The target is subunit 7 of the cytochrome b-c1 complex, part of the mitochondrial respiratory chain. Its site is mostly helical, with exposed aromatic side chains and adjoining loops rich in charged residues.

Target sequence: MALLRLGNRLWLNFCKSYQASVVSSLNQYGLKYDDIKVEDEDYQKALSRMSPEELQLRARRFKRAFDIDVKRKYLPEDLQKLQQPLEPYATKLIDDAKERRIEREILNTYN

Starting minibinder, 65 residues: SVFEVHAYLQKKYPGPLFQLILSVLFFPFFQKKIEEGNVEEVSEEEVKEALEKAKKVFSIIKSYQ

Predicted structure:
Amino acid sequence: MALLRLGNRLWLNFCKSYQASVVSSLNQYGLKYDDIKVEDEDYQKALSRMSPEELQLRARRFKRAFDIDVKRKYLPEDLQKLQQPLEPYATKLIDDAKERRIEREILNTYN
Amino acid sequence: SVFEVHAYLQKKYPGPLFQLILSVLFFPFFQKKIEEGNVEEVSEEEVKEALEKAKKVFSIIKSYQ
Repeated sequence: MALLRLGNRLWLNFCKSYQASVVSSLNQYGLKYDDIKVEDEDYQKALSRMSPEELQLRARRFKRAFDIDVKRKYLPEDLQKLQQPLEPYATKLIDDAKERRIEREILNTYN
Repeated sequence: SVFEVHAYLQKKYPGPLFQLILSVLFFPFFQKKIEEGNVEEVSEEEVKEALEKAKKVFSIIKSYQ
């Protein structure tokens, strides 16, 4: 039966196409993938440990993205080409915060 | 189906930035349903959770105005 292999190839192509579309849209708005994360306890802790400079850059990206959405005018193509939307900046800090929270919760259970 | 729910949410919330946020948040959800072989089953709770997450992210971005 070749249907399972055909289905897997279709899904790989779908994921590739979907990711490319997301990257294109991120470039249009000047946003990063890490900008679009659910702000839970771990993310809030990660933000508290970010440098003031990175927080300023994040704030500028958000303000610009909302302005683009309101005016319906995307970034110029020259700026879009300079974007690095998949460059991580928060992922490690979020993971570290999550590990510390889980460890704390385990220790508290034994109290 | 997962695809029908995603299309419905994009139609109901037509703002381009909000649609981008949904697309990013829905991708892991698509991957999970595909891996489970269950793209047809979507619980109302899963839809509400994804929508609430998207609203929170949009609200935060808007707050920097």

Structures and outcomes here all come from computational prediction, not from an assay. Each step edits the parent, the best binder so far, and is judged against it.

## Step 1: L20M

Binder Leu20, in helix 2, rests against target Ser25, Leu26 and Tyr29. Where L20M is made, predicted affinity is essentially preserved. Methionine keeps Ser25 and Leu26 but loses Tyr29, suggesting that a similarly sized hydrophobic side chain suffices. The parent stays.

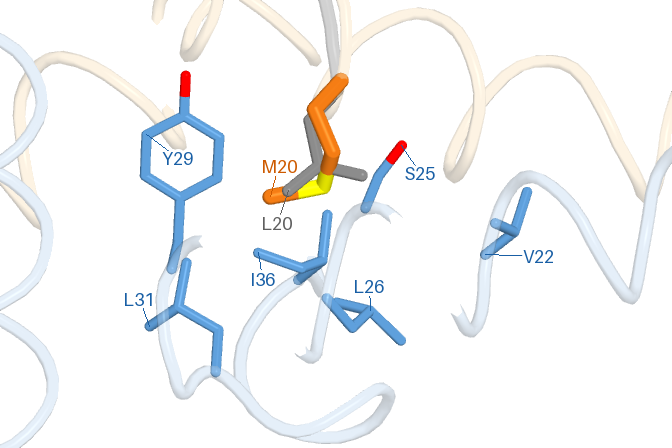
L20M near target Ser25, Leu26 and Tyr29, with the old side chain gray, the new orange and target residues blue. In every panel, a dashed line is a polar contact in that particular model; a bond that most other predictions lack is treated as absent in the text.

## Step 2: P16L+Y64K

Binder Pro16 touches target Arg72, while Tyr64, in helix 3, hydrogen-bonds to target Arg58 and lies against Ala59 and Phe62. For this variant, predicted affinity falls sharply. No reliable bound arrangement emerges, so neither edit can be singled out, though lysine near Arg58 could be repelled. Both are dropped.

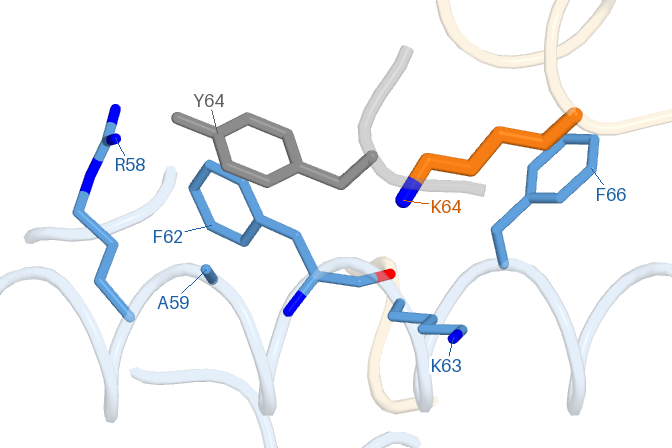
Y64K laid onto the parent's pose, near target Arg58, Ala59 and Phe62.

## Step 3: Y64N

Binder Tyr64, with those same contacts, now changes alone. Grafting Y64N onto the parent loosens its predicted grip. Asparagine still touches target Ala59 and Phe62 but loses the Arg58 hydrogen bond, probably for lack of reach. Tyrosine stays.

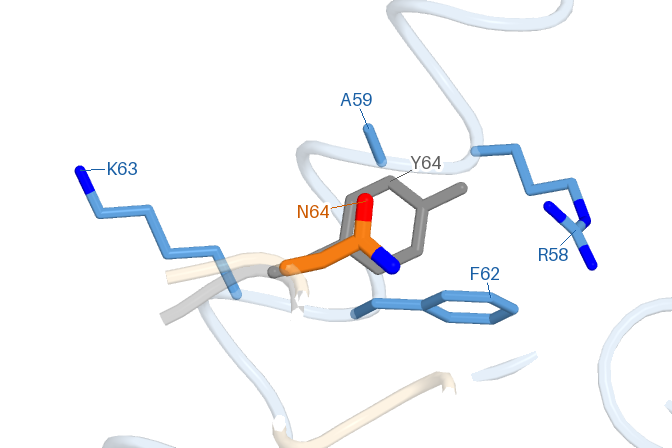
Y64N near target Arg58, Ala59 and Phe62.

## Step 4: G15N+P16R

Binder Gly15, in the loop before helix 2, only grazes target Asp69 and Arg72; Pro16 touches Arg72. Per the model, the pair probably boosts affinity. Asn15 hydrogen-bonds to target Asp69, and Arg16 to target Tyr29, Tyr74 and the Lys73 backbone. Either could explain the gain, and both enter the parent.

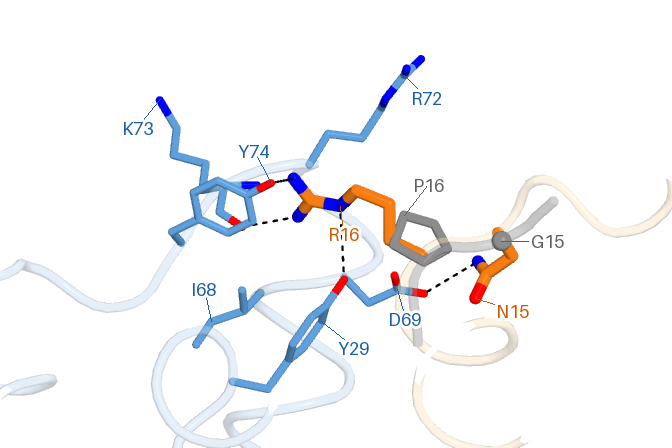
G15N+P16R near target Tyr29, Asp69, Arg72, Lys73 and Tyr74.

## Step 5: V57I+F58A

In helix 3, binder Val57 meets target Ile36, and Phe58 meets target Phe66. The predicted binding outcome, compared with the parent, is a loss. Ile57 retains Ile36, but Ala58 has no stable partner. Lost aromatic packing is a plausible cause, although the edits are not separated. Neither is kept.

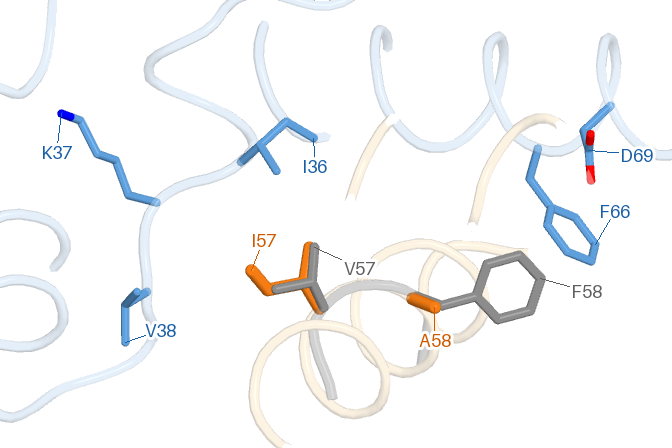
V57I+F58A near target Ile36 and Phe66.

## Step 6: L25Y

Binder Leu25, in helix 2, only brushes target Ile36 and Val38. With L25Y, predicted affinity climbs. Tyrosine packs against Ile36 and hydrogen-bonds to the backbone of both residues. Its hydroxyl likely satisfies exposed backbone groups, which leucine cannot do. Tyr25 joins the parent.

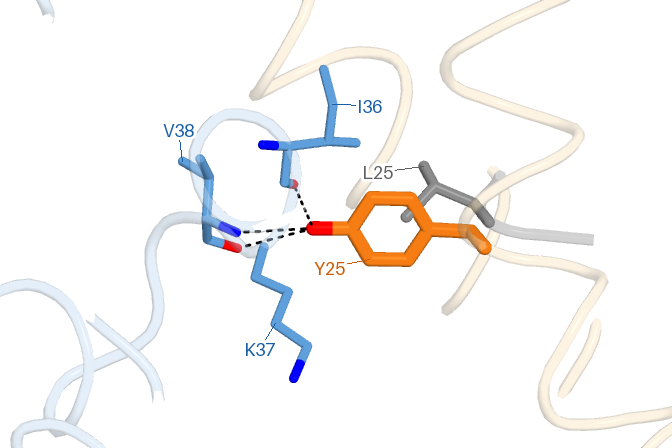
L25Y near target Ile36, Lys37 and Val38.

## Step 7: L17F+L20A

Binder Leu17 sits against target Tyr29, Phe66 and Asp69, with backbone hydrogen bonds to Tyr29 and Asp69; Leu20 covers target Ser25 and Leu26. For this variant, modelled affinity falls steeply. Phe17 reaches target Leu31 and Ala65 but loses Phe66 and the Asp69 bond, while Ala20 touches only Tyr29. Enlarging one side chain and shrinking the other may spoil the fit. The parent stays.

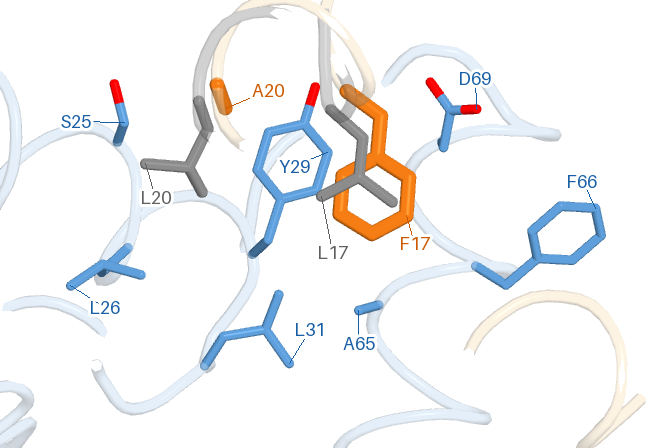
L17F+L20A near target Ser25, Leu26, Tyr29, Phe66 and Asp69.

## Step 8: F30L

Binder Phe30, in helix 2, lies against target Phe14 and Tyr18, and its backbone hydrogen-bonds to target Trp11. Introducing F30L weakens the predicted grip. Leucine keeps only Phe14, so this aromatic patch seems to prefer a broad ring. Phenylalanine stays.

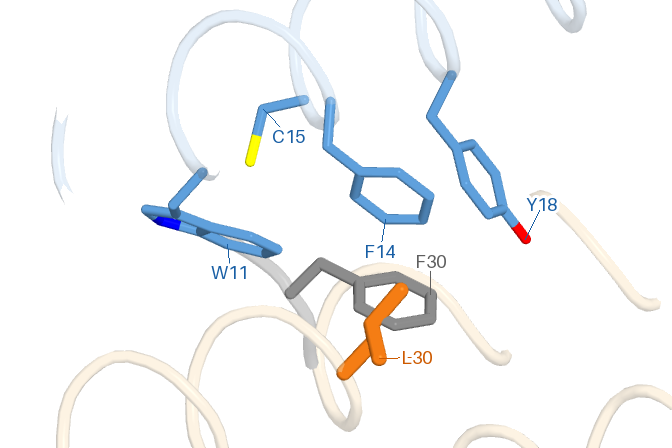
F30L near target Trp11, Phe14 and Tyr18.

## Step 9: R16F+K56I

Binder Arg16 hydrogen-bonds to target Tyr29 and the Lys73 backbone, and touches Arg72 and Tyr74. Binder Lys56 hydrogen-bonds to the target Glu39 backbone. Per the model, the pair probably lowers affinity greatly. No dependable pose results, leaving the cause open, though both edits put hydrophobic groups beside polar surface. Both are discarded.

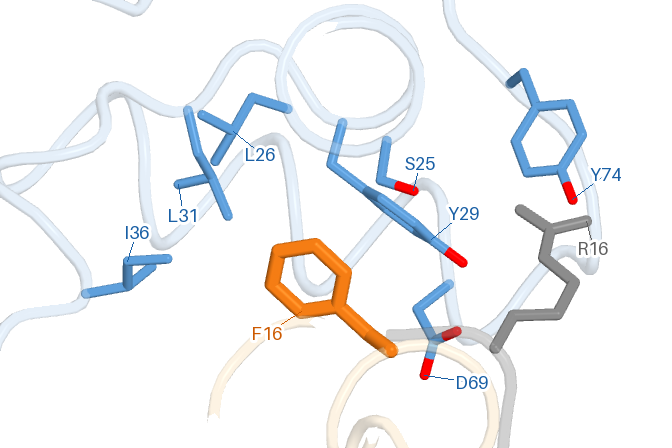
R16F with target Tyr29, Asp69 and Tyr74.

## Step 10: Y25R

Binder Tyr25 rests on target Ile36 and hydrogen-bonds to the Ile36 and Val38 backbone. The computed outcome for Y25R is a loss of affinity. Arginine bonds to the backbone of target Ile36 and Lys37 and shifts its packing to Val38. Hydrogen bonding alone seems insufficient; the rigid ring probably matters too. Tyrosine stays.

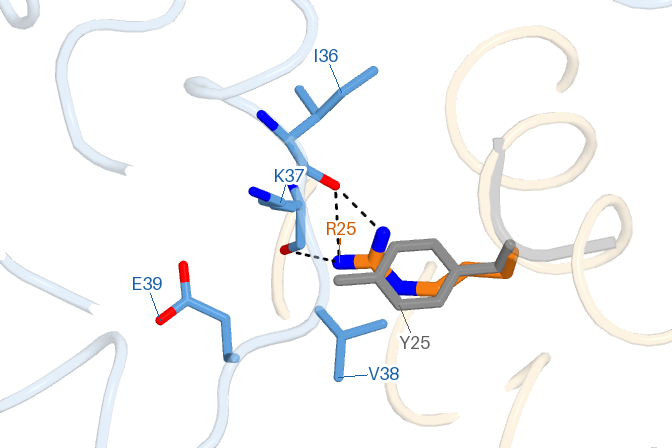
Y25R near target Ile36, Lys37 and Val38.

## Step 11: F3P+F30S

Binder Phe3, in helix 1, contacts target Trp11 and Phe14, the patch that Phe30 also covers. Where both edits are made, predicted affinity slips. Neither replacement holds a lasting contact, and proline may also disturb the helix. This fits step 8 but does not isolate Phe3. Neither edit is kept.

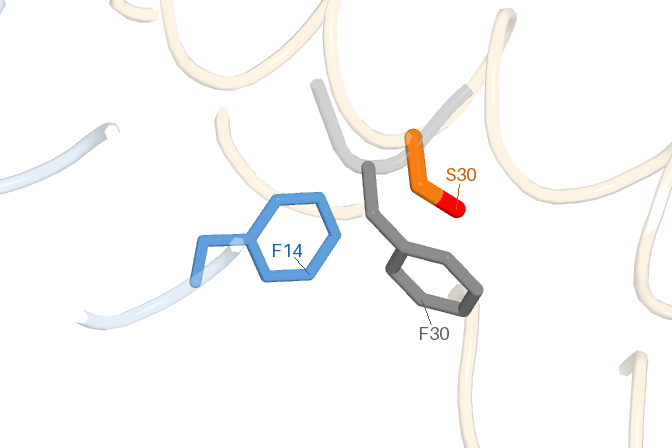
F30S near target Phe14, with the old binder laid onto the new pose.

## Step 12: R16P

This edit returns binder Arg16, which spans target Tyr29 and Arg72 through Tyr74, to proline. Predicted affinity relative to the parent stays about level. Proline touches only Arg72, so arginine's hydrogen bonds appear dispensable, or are offset by proline's suitability for a helix start. That points indirectly to Asn15 for the gain in step 4. The parent keeps Arg16.

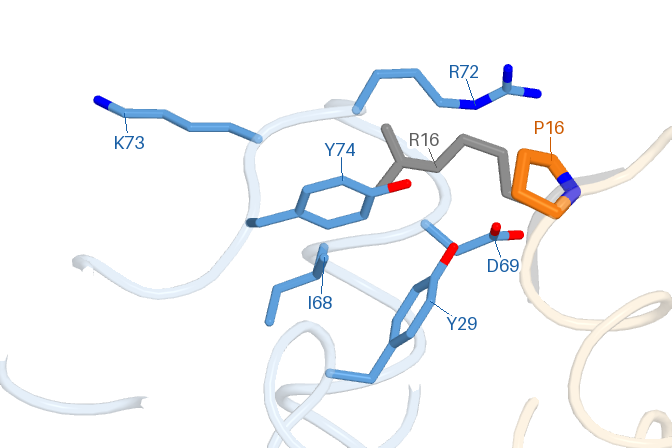
R16P near target Tyr29, Arg72 and Tyr74.

## Step 13: V57L+Y64V

Binder Val57 touches target Ile36 and Val38, and Tyr64 engages target Arg58, Ala59 and Phe62. Grafting these edits onto the parent loosens its modelled grip. Leu57 trades Val38 for Phe62, while Val64 meets Phe62 and Lys63 without bonding to Arg58. That echoes step 3, though Leu57 may share responsibility. Both are dropped.

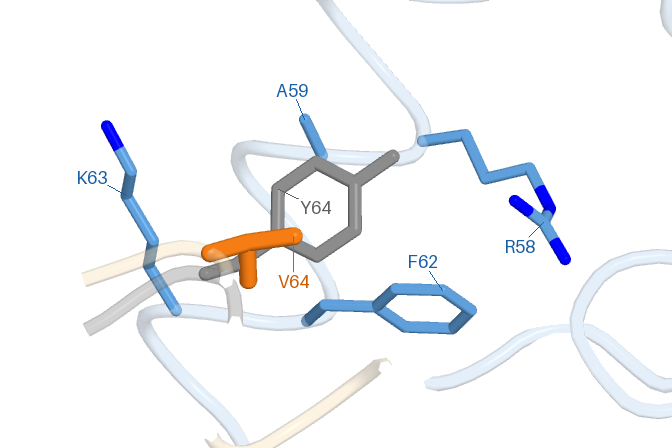
Y64V near target Arg58, Phe62 and Lys63.

## Step 14: I61Q

Binder Ile61, in helix 3, sits against target Phe62. Per the model, I61Q probably lowers affinity by a wide margin. Glutamine touches target Phe62 and Phe66 and hydrogen-bonds to the Asp35 backbone, while binder Leu17 loses its bond to target Tyr29. Burying a polar amide among aromatic rings likely costs more than the new bond repays. Isoleucine stays.

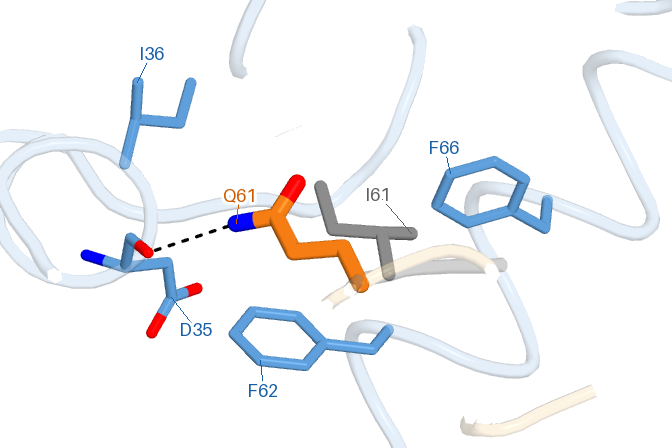
I61Q near target Asp35, Phe62 and Phe66.

## Step 15: R16K+F27L

Binder Arg16 bonds to target Tyr29 and the Lys73 backbone; Phe27, in helix 2, contacts target Cys15, Tyr18 and Gln19. The predicted binding outcome is a wash. Lys16 merely grazes target Tyr29 and Asp69, and Leu27 keeps Tyr18 and Gln19. Both positions seem tolerant, unless the effects cancel. The parent stays.

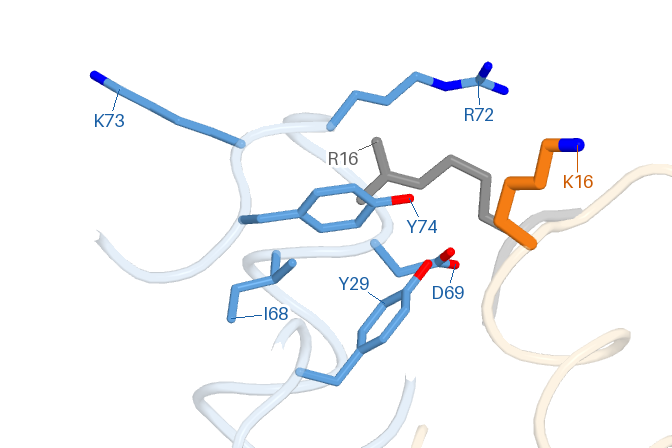
R16K near target Tyr29, Asp69 and Tyr74.

## Step 16: E40D+V57K

Binder Glu40, in a loop, has no regular target partner, while Val57 touches target Ile36 and Val38. With this pair, predicted affinity climbs. Asp40 also makes no lasting contact. Lys57 lies against target Ile36, forms a salt bridge with Glu39 and hydrogen-bonds to the Asp35 and Lys37 backbone. These interactions plausibly outweigh repulsion from nearby target Arg58. Both edits enter the parent.

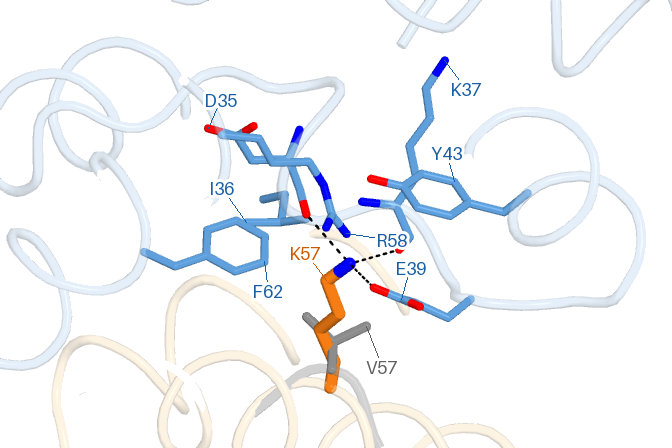
V57K near target Asp35, Lys37, Glu39 and Arg58.

## Step 17: K57V

Binder Lys57, with its salt bridge and backbone bonds, reverts to valine while Asp40 remains. For this variant, predicted affinity falls. Valine regains target Val38 and keeps Ile36 but cannot make the polar contacts. This isolates lysine's contribution and supports crediting it for step 16. Lys57 stays.

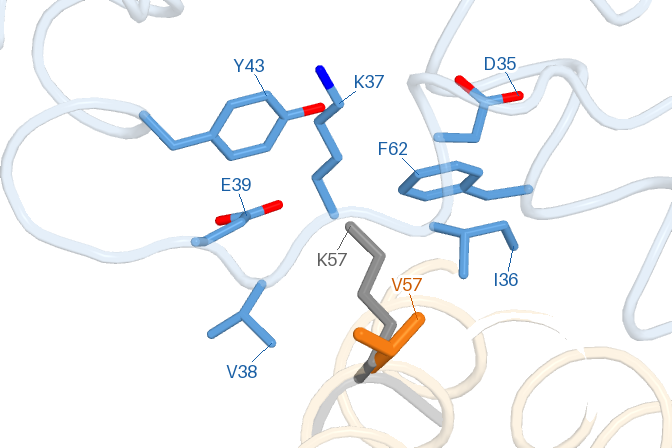
K57V near target Ile36, Val38 and Glu39.

## What the target wants

The best design carries G15N+P16R+L25Y+E40D+V57K. It has a confidently modelled interface and is predicted to bind far better than the start.

Final sequence: SVFEVHAYLQKKYPNRLFQLILSVYFFPFFQKKIEEGNVDEVSEEEVKEALEKAKKKFSIIKSYQ

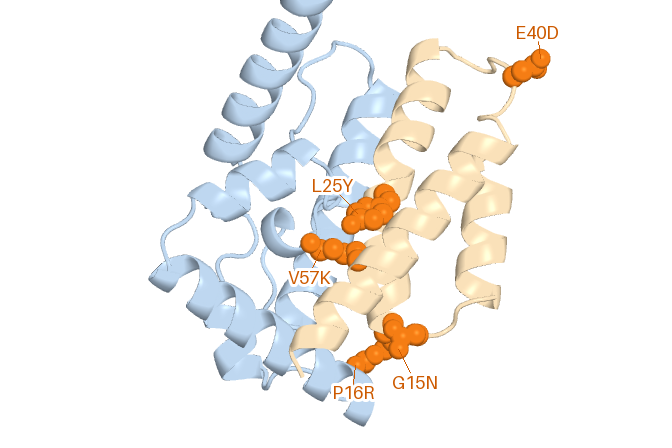
The final complex, with the target pale blue, the binder pale orange and side chains that differ from the start as orange spheres.

The predictions favor hydrophobic cover for the target's aromatic patches: binder Phe30 at target Phe14, and binder Ile61 at target Phe62. Binder Tyr64 adds both a ring and the reach to bond with target Arg58. Binder Phe3, Leu17 and Phe58 also look worth keeping, though they change only in paired edits.

Along target Asp35 through Glu39, the predictions favor side chains that combine packing with backbone hydrogen bonds, namely binder Tyr25 and Lys57, the latter also pairing with Glu39. Binder Asn15 appears useful beside target Asp69. There is more freedom at binder position 16 (proline, arginine or lysine), position 20 (leucine or methionine) and probably position 27 (phenylalanine or leucine).

The predictions argue against glutamine at binder position 61, smaller side chains at 30 or 64, arginine at 25 and valine at 57. An extra hydrogen bond is worth pursuing only if the packing around it remains suitable.